# Recognition of SpoVG by an antibody Fv

The target was septation protein SpoVG from Mycoplasmatota. Its site combined strands, loops and part of a helix, with charged side chains beside hydrophobic ones.

Target sequence: MNVTGVKVYKIEGKDKLRATATITFDNAFMVHGLKVIEGEEGLFVVMPAVKKNGMFKDIAHPVTSEMRNEIVTAVLEEFQKL

Starting Fv: VH: EVQLQQSGAELVKPGASVKISCKASGYKFTDYNINWVKQSRGKSLEWIGYIDADEGDTNYNQRFKGKATLTVDKSSSTAYIQLNSLTSEDSAVYYCARPLSLDYYHFAYWGQGTSVTVSS VL: DIVMTQTTSSLSASLGDRVTISCRASQDIYRGPNWYQQKPDGTVKLLLYYASRLRSGVPSRFSGSGSGTDYSLTISNLEPEDIATYYCQQYHDDRYTFGGGTKLEIK

In silico complex, binder last:
């Protein structure tokens, strides 16, 4: 299962939120709602999540570190092109 | 700068209760949850739970349900842990911690710790 | 619950050494672990997160590596202030768990 498409939508005028992202796996499955956030330590990517009990709980996420790294790299590389 | 300042050491008798404070400064208190961590002497860190500083919702490690109660006071930017029915096993250092940024998975800021000693 | 195992409970090394502290998770922790330093006075600091991302202000002689279930923290060029206990930690299914810690002493 591989990332085969990434779309990044830059957001202006927000304090910490820099973009949202959509990824496509194997040209067959699309996940919306990833975010690129400017934290205290620089940019990071979060998975689509809902806030529950004072915590963000991912509603779609990788289950392996290799897949997480592929997603994060693809999103940040696309964000840098903007 | 972000700071979490905890109340001072407690020496208490078995069966009593204790309430530890964690006063936050340097950020908007309601933007982040507060986690509590226990460390018994010579032992590892153990997560107790967290509280949403805005809505007051809590999530506890099952091991601490009934032992610990987490609360917040938004007007003073202070989080509290109350420990009930103390025994010698509750003797430990207790820390509050705040996550790093909006992803909430990493404890970036820690209080200095509060020692609780339960002695007969 | 995911168990985090640090099989080495204490480690002695000389100043200037390169040391590696291991952490094993009972299952794939796809976010990778956090690493914390606890000084002898009890002060706790976040060193690394997402396995290898260095917290701002942490010296570059600290690094993290690993994937899946096996992770490590490496300290190159060991300095006196590195005397501490090092903990790995993970988050999964609304639960945080810490490794047992590895105490680093200077020989």
């Amino acid at each position: 299962m591989n990332v085969t498409g990434v779309k990044v939508y830059k957001i202006e005028g927000k304090d910490k939120l820099r973009a949202t992202a959509t990824i496509t796996f194997d040209n067959a499955f699309m996940v919306h709602g990833l975010k690129v956030i400017e934290g205290e330590e620089g940019l990071f990517v979060v998975m689509p999540a809902v806030k529950k009990n004072g915590m963000f709980k991912d509603i779609a996420h990788p289950v392996t570190s290799e897949m997480r790294n592929e997603i994060v790299t693809a999103v940040l590389e696309e964000f840098q092109k903007l | 700068e972000v700071q979490l300042q905890q109340s001072g050491a407690e020496l208490v008798k078995p069966g009593a209760s204790v309430k530890i404070s964690c006063k936050a400064s340097g950020y908007k208190f309601t933007d982040y949850n507060i986690n509590w961590v226990k460390q018994s002497r010579g032992k590892s860190l153990e997560w107790i739970g967290y509280i949403d500083a805005d809505e007051g919702d809590t999530n506890y490690n099952q091991r601490f349900k009934g032992k610990a109660t987490l609360t917040v006071d938004k007007s003073s930017s202070t989080a509290y842990i109350q420990l009930n029915s103390l025994t010698s096993e509750d003797s430990a250092v207790y820390y509050c911690a705040r996550p790093l940024s909006l992803d909430y998975y990493h404890f970036a800021y820690w209080g200095q710790g509060t020692s609780v000693t339960v002695s007969s | 619950d995911i168990v985090m195992t640090q099989t080495t409970s204490s480690l002695s090394a000389s100043l200037g050494d390169r040391v590696t502290i291991s952490c094993r998770a009972s299952q794939d922790i796809y976010r990778g672990p956090n690493w914390y330093q606890q000084k002898p006075d009890g002060t706790v600091k976040l060193l690394l997160y997402y396995a290898s991302r260095l917290r701002s202000g942490v010296p570059s002689r600290f690094s993290g590596s690993g994937s899946g279930t096996d992770y490590s923290l490496t300290i190159s060029n060991l300095e006196p202030e590195d005397i501490a206990t090092y903990y790995c930690q993970q988050y999964h299914d609304d639960r945080y768990t810490f490794g047992g810690g590895t105490k680093l002493e200077i020989k």

All structures and binding effects were predicted by computation, not measured. Binder residues carry H: or L: for the heavy or light chain and are numbered sequentially along each; target residues have no prefix. Each step applied script-chosen swaps to the baseline, the best design up to that point.

## 1. H:D52 and H:L102

The swaps were D to E at position H:52 and L to K at position H:102. The aspartate had rested against G54, the leucine against K16 and I37. Through these changes, predicted affinity fell sharply, and the baseline stayed. No reliable pose emerged, so repulsion between the new lysine and K16 remained conjecture.

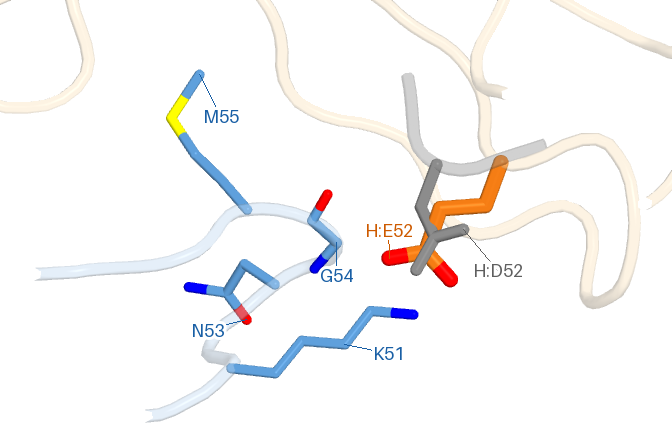
D (gray) to E (orange) at position H:52, with target residues K51, N53, G54 and M55 in blue. Each close-up shows one of several predicted models, with close polar atoms joined by dashes; the text follows the consensus of the predictions, so the two can differ.

## 2. H:Y50 and H:L102

Y to F at position H:50 altered a ring lying on M55, while L to W at position H:102 replaced the leucine touching K16 and I37. The pair made the binder bind about as well in the model, and the baseline stood. Phenylalanine still met M55, suggesting that the hydroxyl was dispensable; tryptophan only grazed F44.

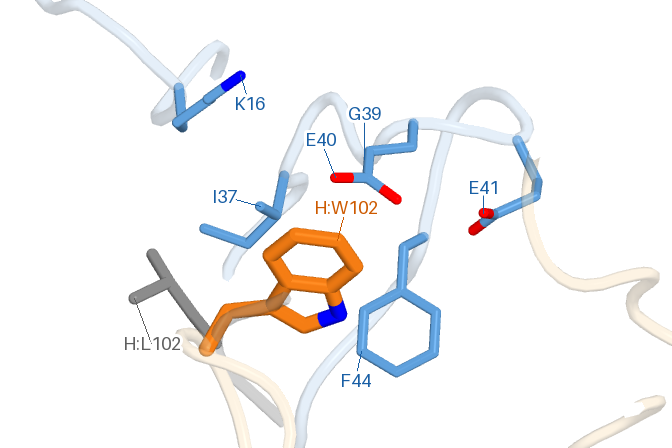
L to W at position H:102, with target residues K16, I37 and F44.

## 3. H:Y50 and L:Y96

Next came Y to W at position H:50 and Y to K at position L:96. The first tyrosine had packed against M55, which the second only brushed. The swaps badly hurt predicted binding and were dropped. The complex could not be modelled with confidence; extra bulk or charge near the methionine may have been responsible.

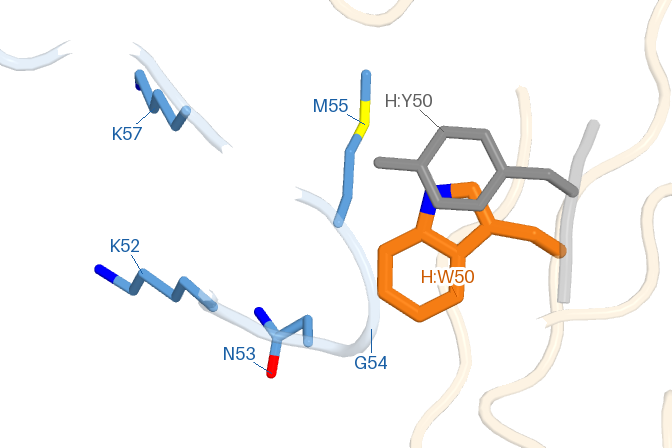
Y to W at position H:50, with target residues N53, G54 and M55.

## 4. H:Y109 and L:R31

Y to K at position H:109 replaced a residue that packed and hydrogen-bonded with E40, and R to Y at position L:31 replaced a salt-bridge partner of D58. With this modification, computed affinity dropped steeply, leaving the baseline unchanged. There was no trustworthy pose, but tyrosine's inability to pair charges with D58 was a plausible cost.

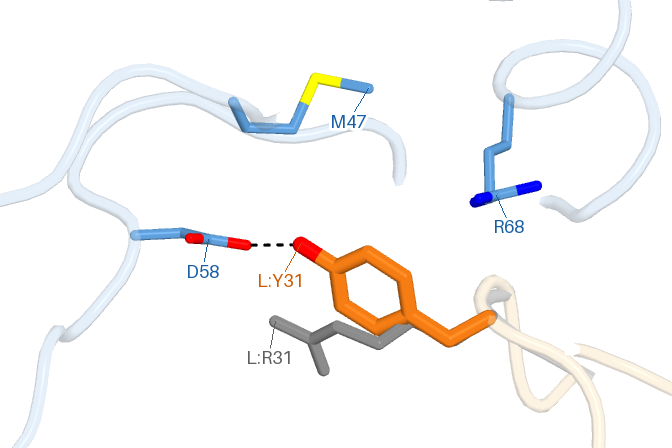
R to Y at position L:31, with target residues M47, D58 and R68.

## 5. H:S101 and H:Y105

This step combined S to L at position H:101 with Y to K at position H:105. Serine had touched F44; tyrosine had lain on M55 and hydrogen-bonded to D58 and the F56 backbone. The swaps made the Fv a weaker predicted binder and were discarded.

Leucine kept the F44 contact, but lysine scarcely reached F56. Neighbouring packing on N53, G54 and M55 also lapsed, and these losses probably outweighed a new bond from H:Y50 to the N53 backbone.

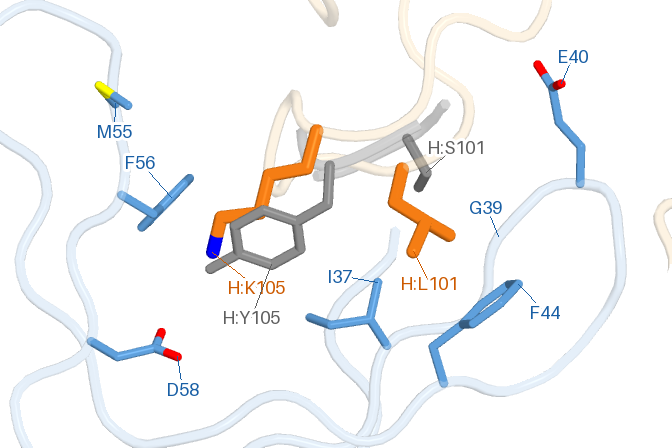
Y to K at position H:105 and S to L at position H:101, with target residues F44, M55, F56 and D58.

## 6. H:S101 and L:Y30

The next case was S to E at position H:101 with Y to W at position L:30. Serine had met F44, while tyrosine had covered H61 through T64 and hydrogen-bonded to D58 and H61. The pair helped predicted binding, and this design became the baseline.

Glutamate formed a salt bridge with K16, although it sat near the like-charged D15. Tryptophan extended the packing to M47 and R68 and hydrogen-bonded to the P62 backbone. Elsewhere, bonds to K51 appeared while others to E40 and E41 were lost. Charge pairing and the broader ring could each have contributed.

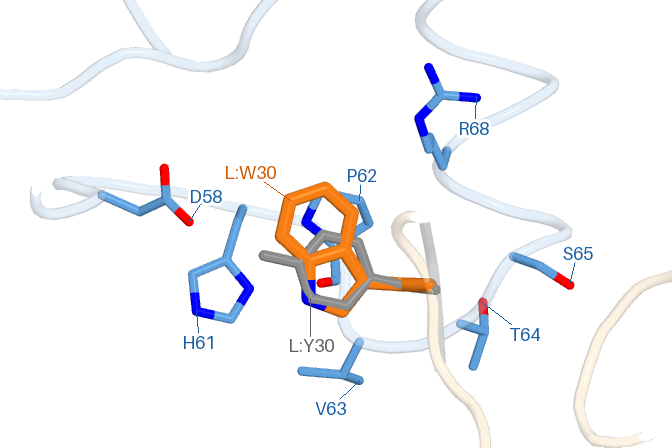
Y to W at position L:30, with target residues H61, P62, V63, T64 and R68.

## 7. H:Y104 and L:S56

Y to I at position H:104 accompanied S to N at position L:56. Tyrosine had hydrogen-bonded to K51 and packed against it and G54 through F56. Serine had touched E40 and E41, bonding to E41 through its own backbone. Through these swaps, predicted affinity rose, and both entered the baseline.

Isoleucine settled on F44, and asparagine preserved the E41 contacts. H:L100 gained packing on E41, while H:E101 reached G39 and the E40 backbone, although packing on K16 loosened. The benefit may have come from a reseated heavy-chain loop, but neither swap was tested alone.

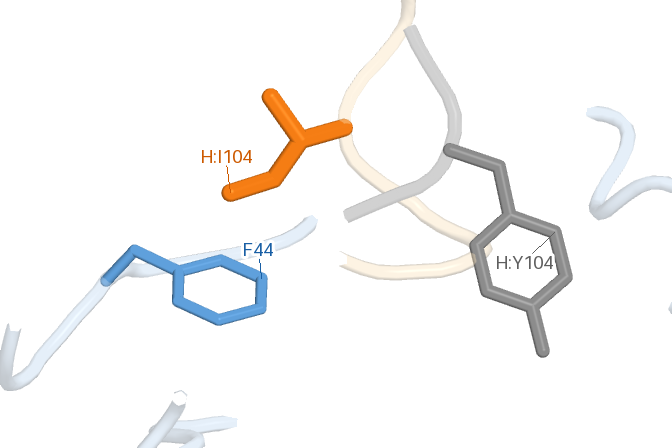
Y to I at position H:104 beside target residue F44, with the old binder laid onto the new pose.

## 8. L:R55 and L:N56

The swaps were R to N at position L:55 and N to R at position L:56. Both original residues had engaged E41, by a salt bridge and a backbone hydrogen bond respectively. The exchange made modelled binding far worse and was not retained.

L:N55 had no stable partner, and L:R56 paired with E40. The heavy-chain loop gained contacts with M55 and F56 but lost others at G39 through E41. Moving the positive charge along the chain apparently failed to preserve its role.

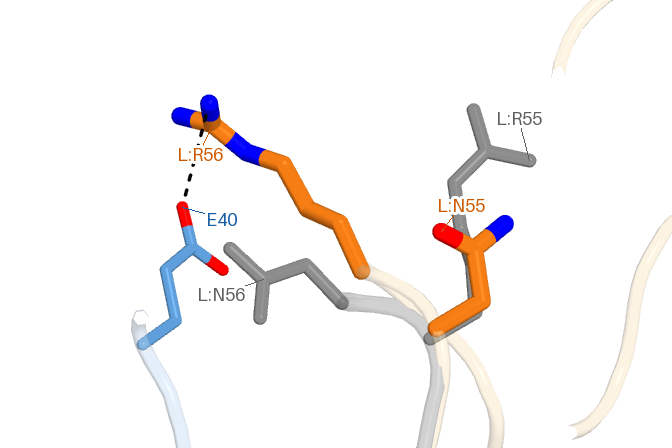
R to N at position L:55 and N to R at position L:56, with target residue E40 and the old binder overlaid on the new pose.

## 9. L:Y50 and L:R53

This step concerned Y to L at position L:50 and R to N at position L:53. Tyrosine had leaned on R68, and arginine had hydrogen-bonded to the backbones of E41 and L43. The swaps greatly hurt computed binding, so the baseline held. Leucine hardly met R68, and asparagine made no lasting contact, probably being too short to reach the target backbone.

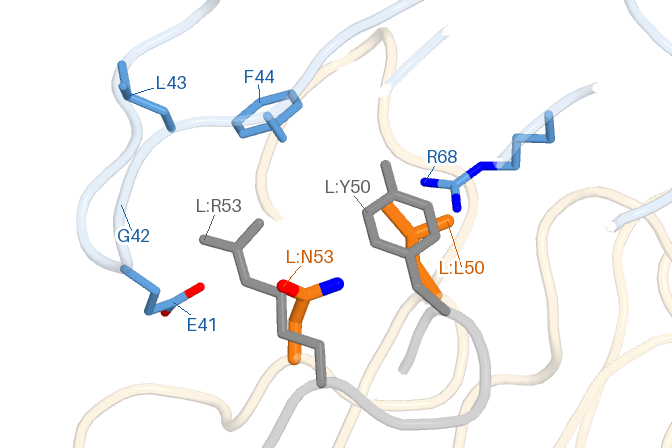
R to N at position L:53 and Y to L at position L:50, with target residues E41, L43 and R68.

## 10. L:R53 and L:N56

R to A at position L:53 replaced the same backbone-binding arginine, while N to S at position L:56 restored the starting residue where asparagine had held E41. So modified, the binder lost much of its predicted affinity, and the baseline remained.

Alanine made no steady contact, serine lay against E40, and heavy-chain contacts with G39 through E41 lapsed. The missing arginine was a likely cause, though the reversion may have shared the cost.

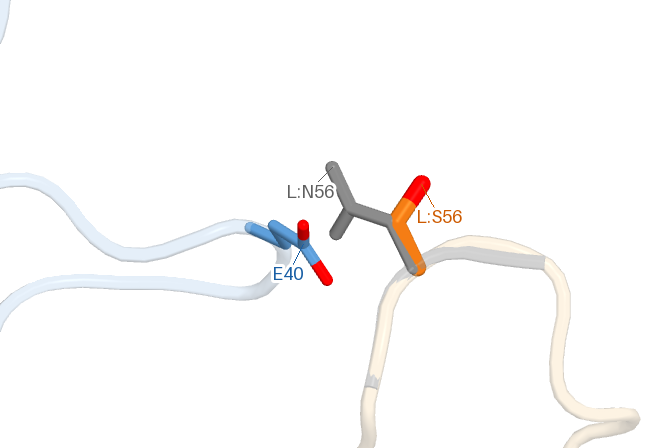
N to S at position L:56 beside target residue E40, with the old binder superimposed on the new pose.

## 11. H:N33 and L:W30

N to Y at position H:33 was paired with W to L at position L:30. Asparagine had bonded to the G54 backbone; tryptophan had spanned M47, H61 through T64 and R68, bonding to the P62 backbone. The pair made predicted binding much weaker and was set aside. Without a dependable pose, crowding near G54 and loss of aromatic surface were only possibilities.

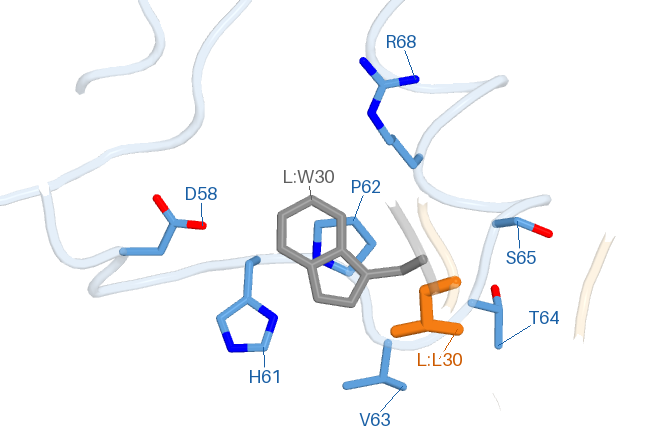
W to L at position L:30 near target residues H61 through S65 and R68, with the variant laid onto the earlier pose.

## 12. L:D28 and L:R53

Next were D to G at position L:28 and R to Q at position L:53. Aspartate had touched T64 and bonded to the S65 backbone, as arginine had to the E41 and L43 backbones. The swaps severely hurt modelled binding and were dropped.

Neither replacement held a steady contact, and L:W30 lost its bond to P62. Glutamine, although a hydrogen-bond donor, seemed a poor substitute for arginine's reach and charge.

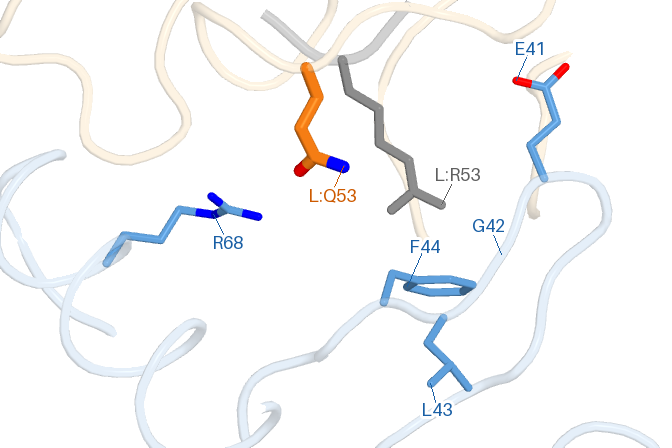
R to Q at position L:53, with target residues E41, G42 and L43.

## 13. H:L100 and L:Y91

L to F at position H:100 changed a residue lying against E40 and E41, and Y to F at position L:91 changed one against M55. Through these swaps, expected affinity fell, and the baseline stayed.

Both phenylalanines kept those partners. H:E101 exchanged its bond to the E40 backbone for packing on K16, but the contacts did not clearly explain the decline.

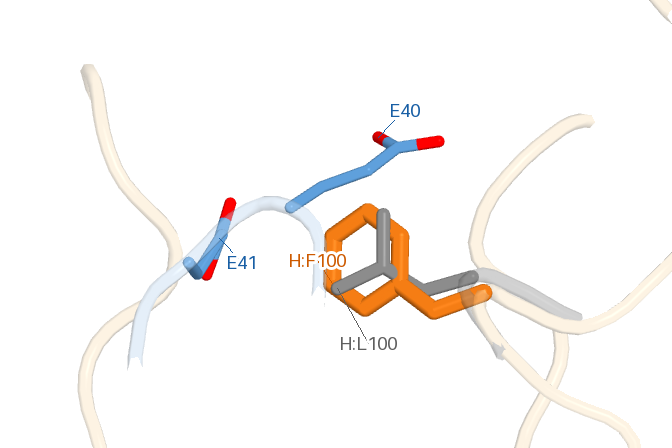
L to F at position H:100, with target residues E40 and E41.

## 14. H:D103 and L:I29

D to E at position H:103 came with I to L at position L:29. Aspartate had packed against F44, V46 and F56, whereas isoleucine had only skimmed S65. The pair made the Fv a better predicted binder and joined the baseline.

Glutamate kept that packing, added I37 and formed a salt bridge with K16. Leucine stayed peripheral, and L:W30 lost its bond to P62. The extra methylene plausibly let the acid reach K16, although its effect was not isolated.

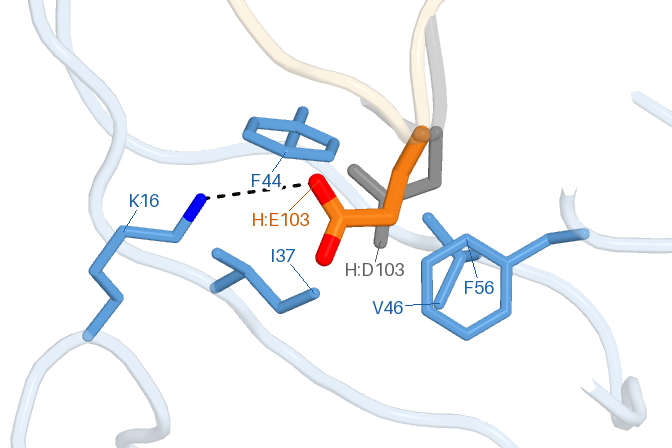
D to E at position H:103, with target residues K16, I37, F44, V46 and F56.

## 15. L:D28 and L:D94

This step concerned D to Y at position L:28 and D to W at position L:94. The former aspartate had touched T64 and bonded to the S65 backbone; the latter had just brushed M55. The swaps hurt predicted binding greatly and were not kept.

Tyrosine still met T64, and tryptophan covered M55 and K57, but both L:Y28 and L:G68 lacked the earlier hydrogen bonds to S65. Added aromatic packing apparently could not compensate.

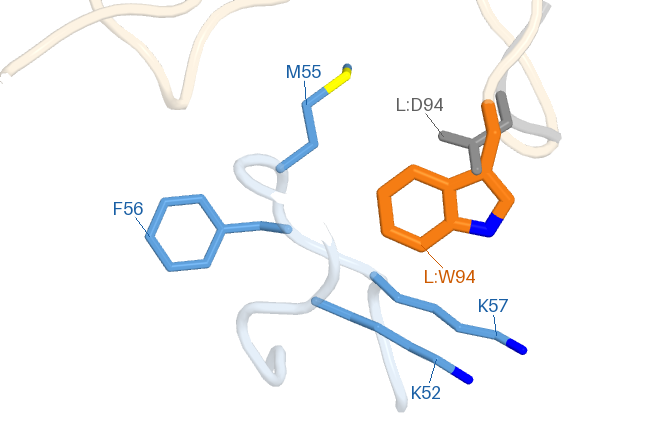
D to W at position L:94, with target residues K52, M55, F56 and K57.

## The resulting design

The best design came from step 14 and was predicted to bind far better than the start, with a confidently modelled interface. It carried the swaps of steps 6, 7 and 14.

Final Fv: VH: EVQLQQSGAELVKPGASVKISCKASGYKFTDYNINWVKQSRGKSLEWIGYIDADEGDTNYNQRFKGKATLTVDKSSSTAYIQLNSLTSEDSAVYYCARPLELEIYHFAYWGQGTSVTVSS VL: DIVMTQTTSSLSASLGDRVTISCRASQDLWRGPNWYQQKPDGTVKLLLYYASRLRNGVPSRFSGSGSGTDYSLTISNLEPEDIATYYCQQYHDDRYTFGGGTKLEIK

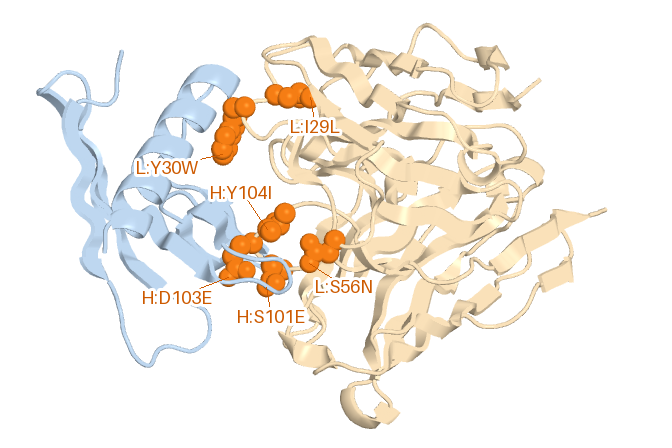
The final complex, with the target pale blue, the binder pale orange and side chains that differ from the start as orange spheres.

## What SpoVG asked of a binder

The predictions favored a heavy-chain loop combining acidic reach with hydrophobic packing. Glutamates at H:101 and H:103 paired with K16, H:I104 met F44, and H:Y105 held M55 and the F56 backbone. On the light chain, they favored a broad aromatic ring at L:30 across M47, H61 through T64 and R68, and a short hydrogen-bonding residue at L:28 beside S65. Arginines suited L:31 opposite D58, L:55 opposite E41, and especially L:53 along the E41 and L43 backbones, where every variant lacking one fared far worse.

The predictions disfavored lysine in place of packing residues, shortening L:R53, and trading bonds to S65 for aromatic bulk. Because the swaps always came in pairs, each preference for a single position remained an inference.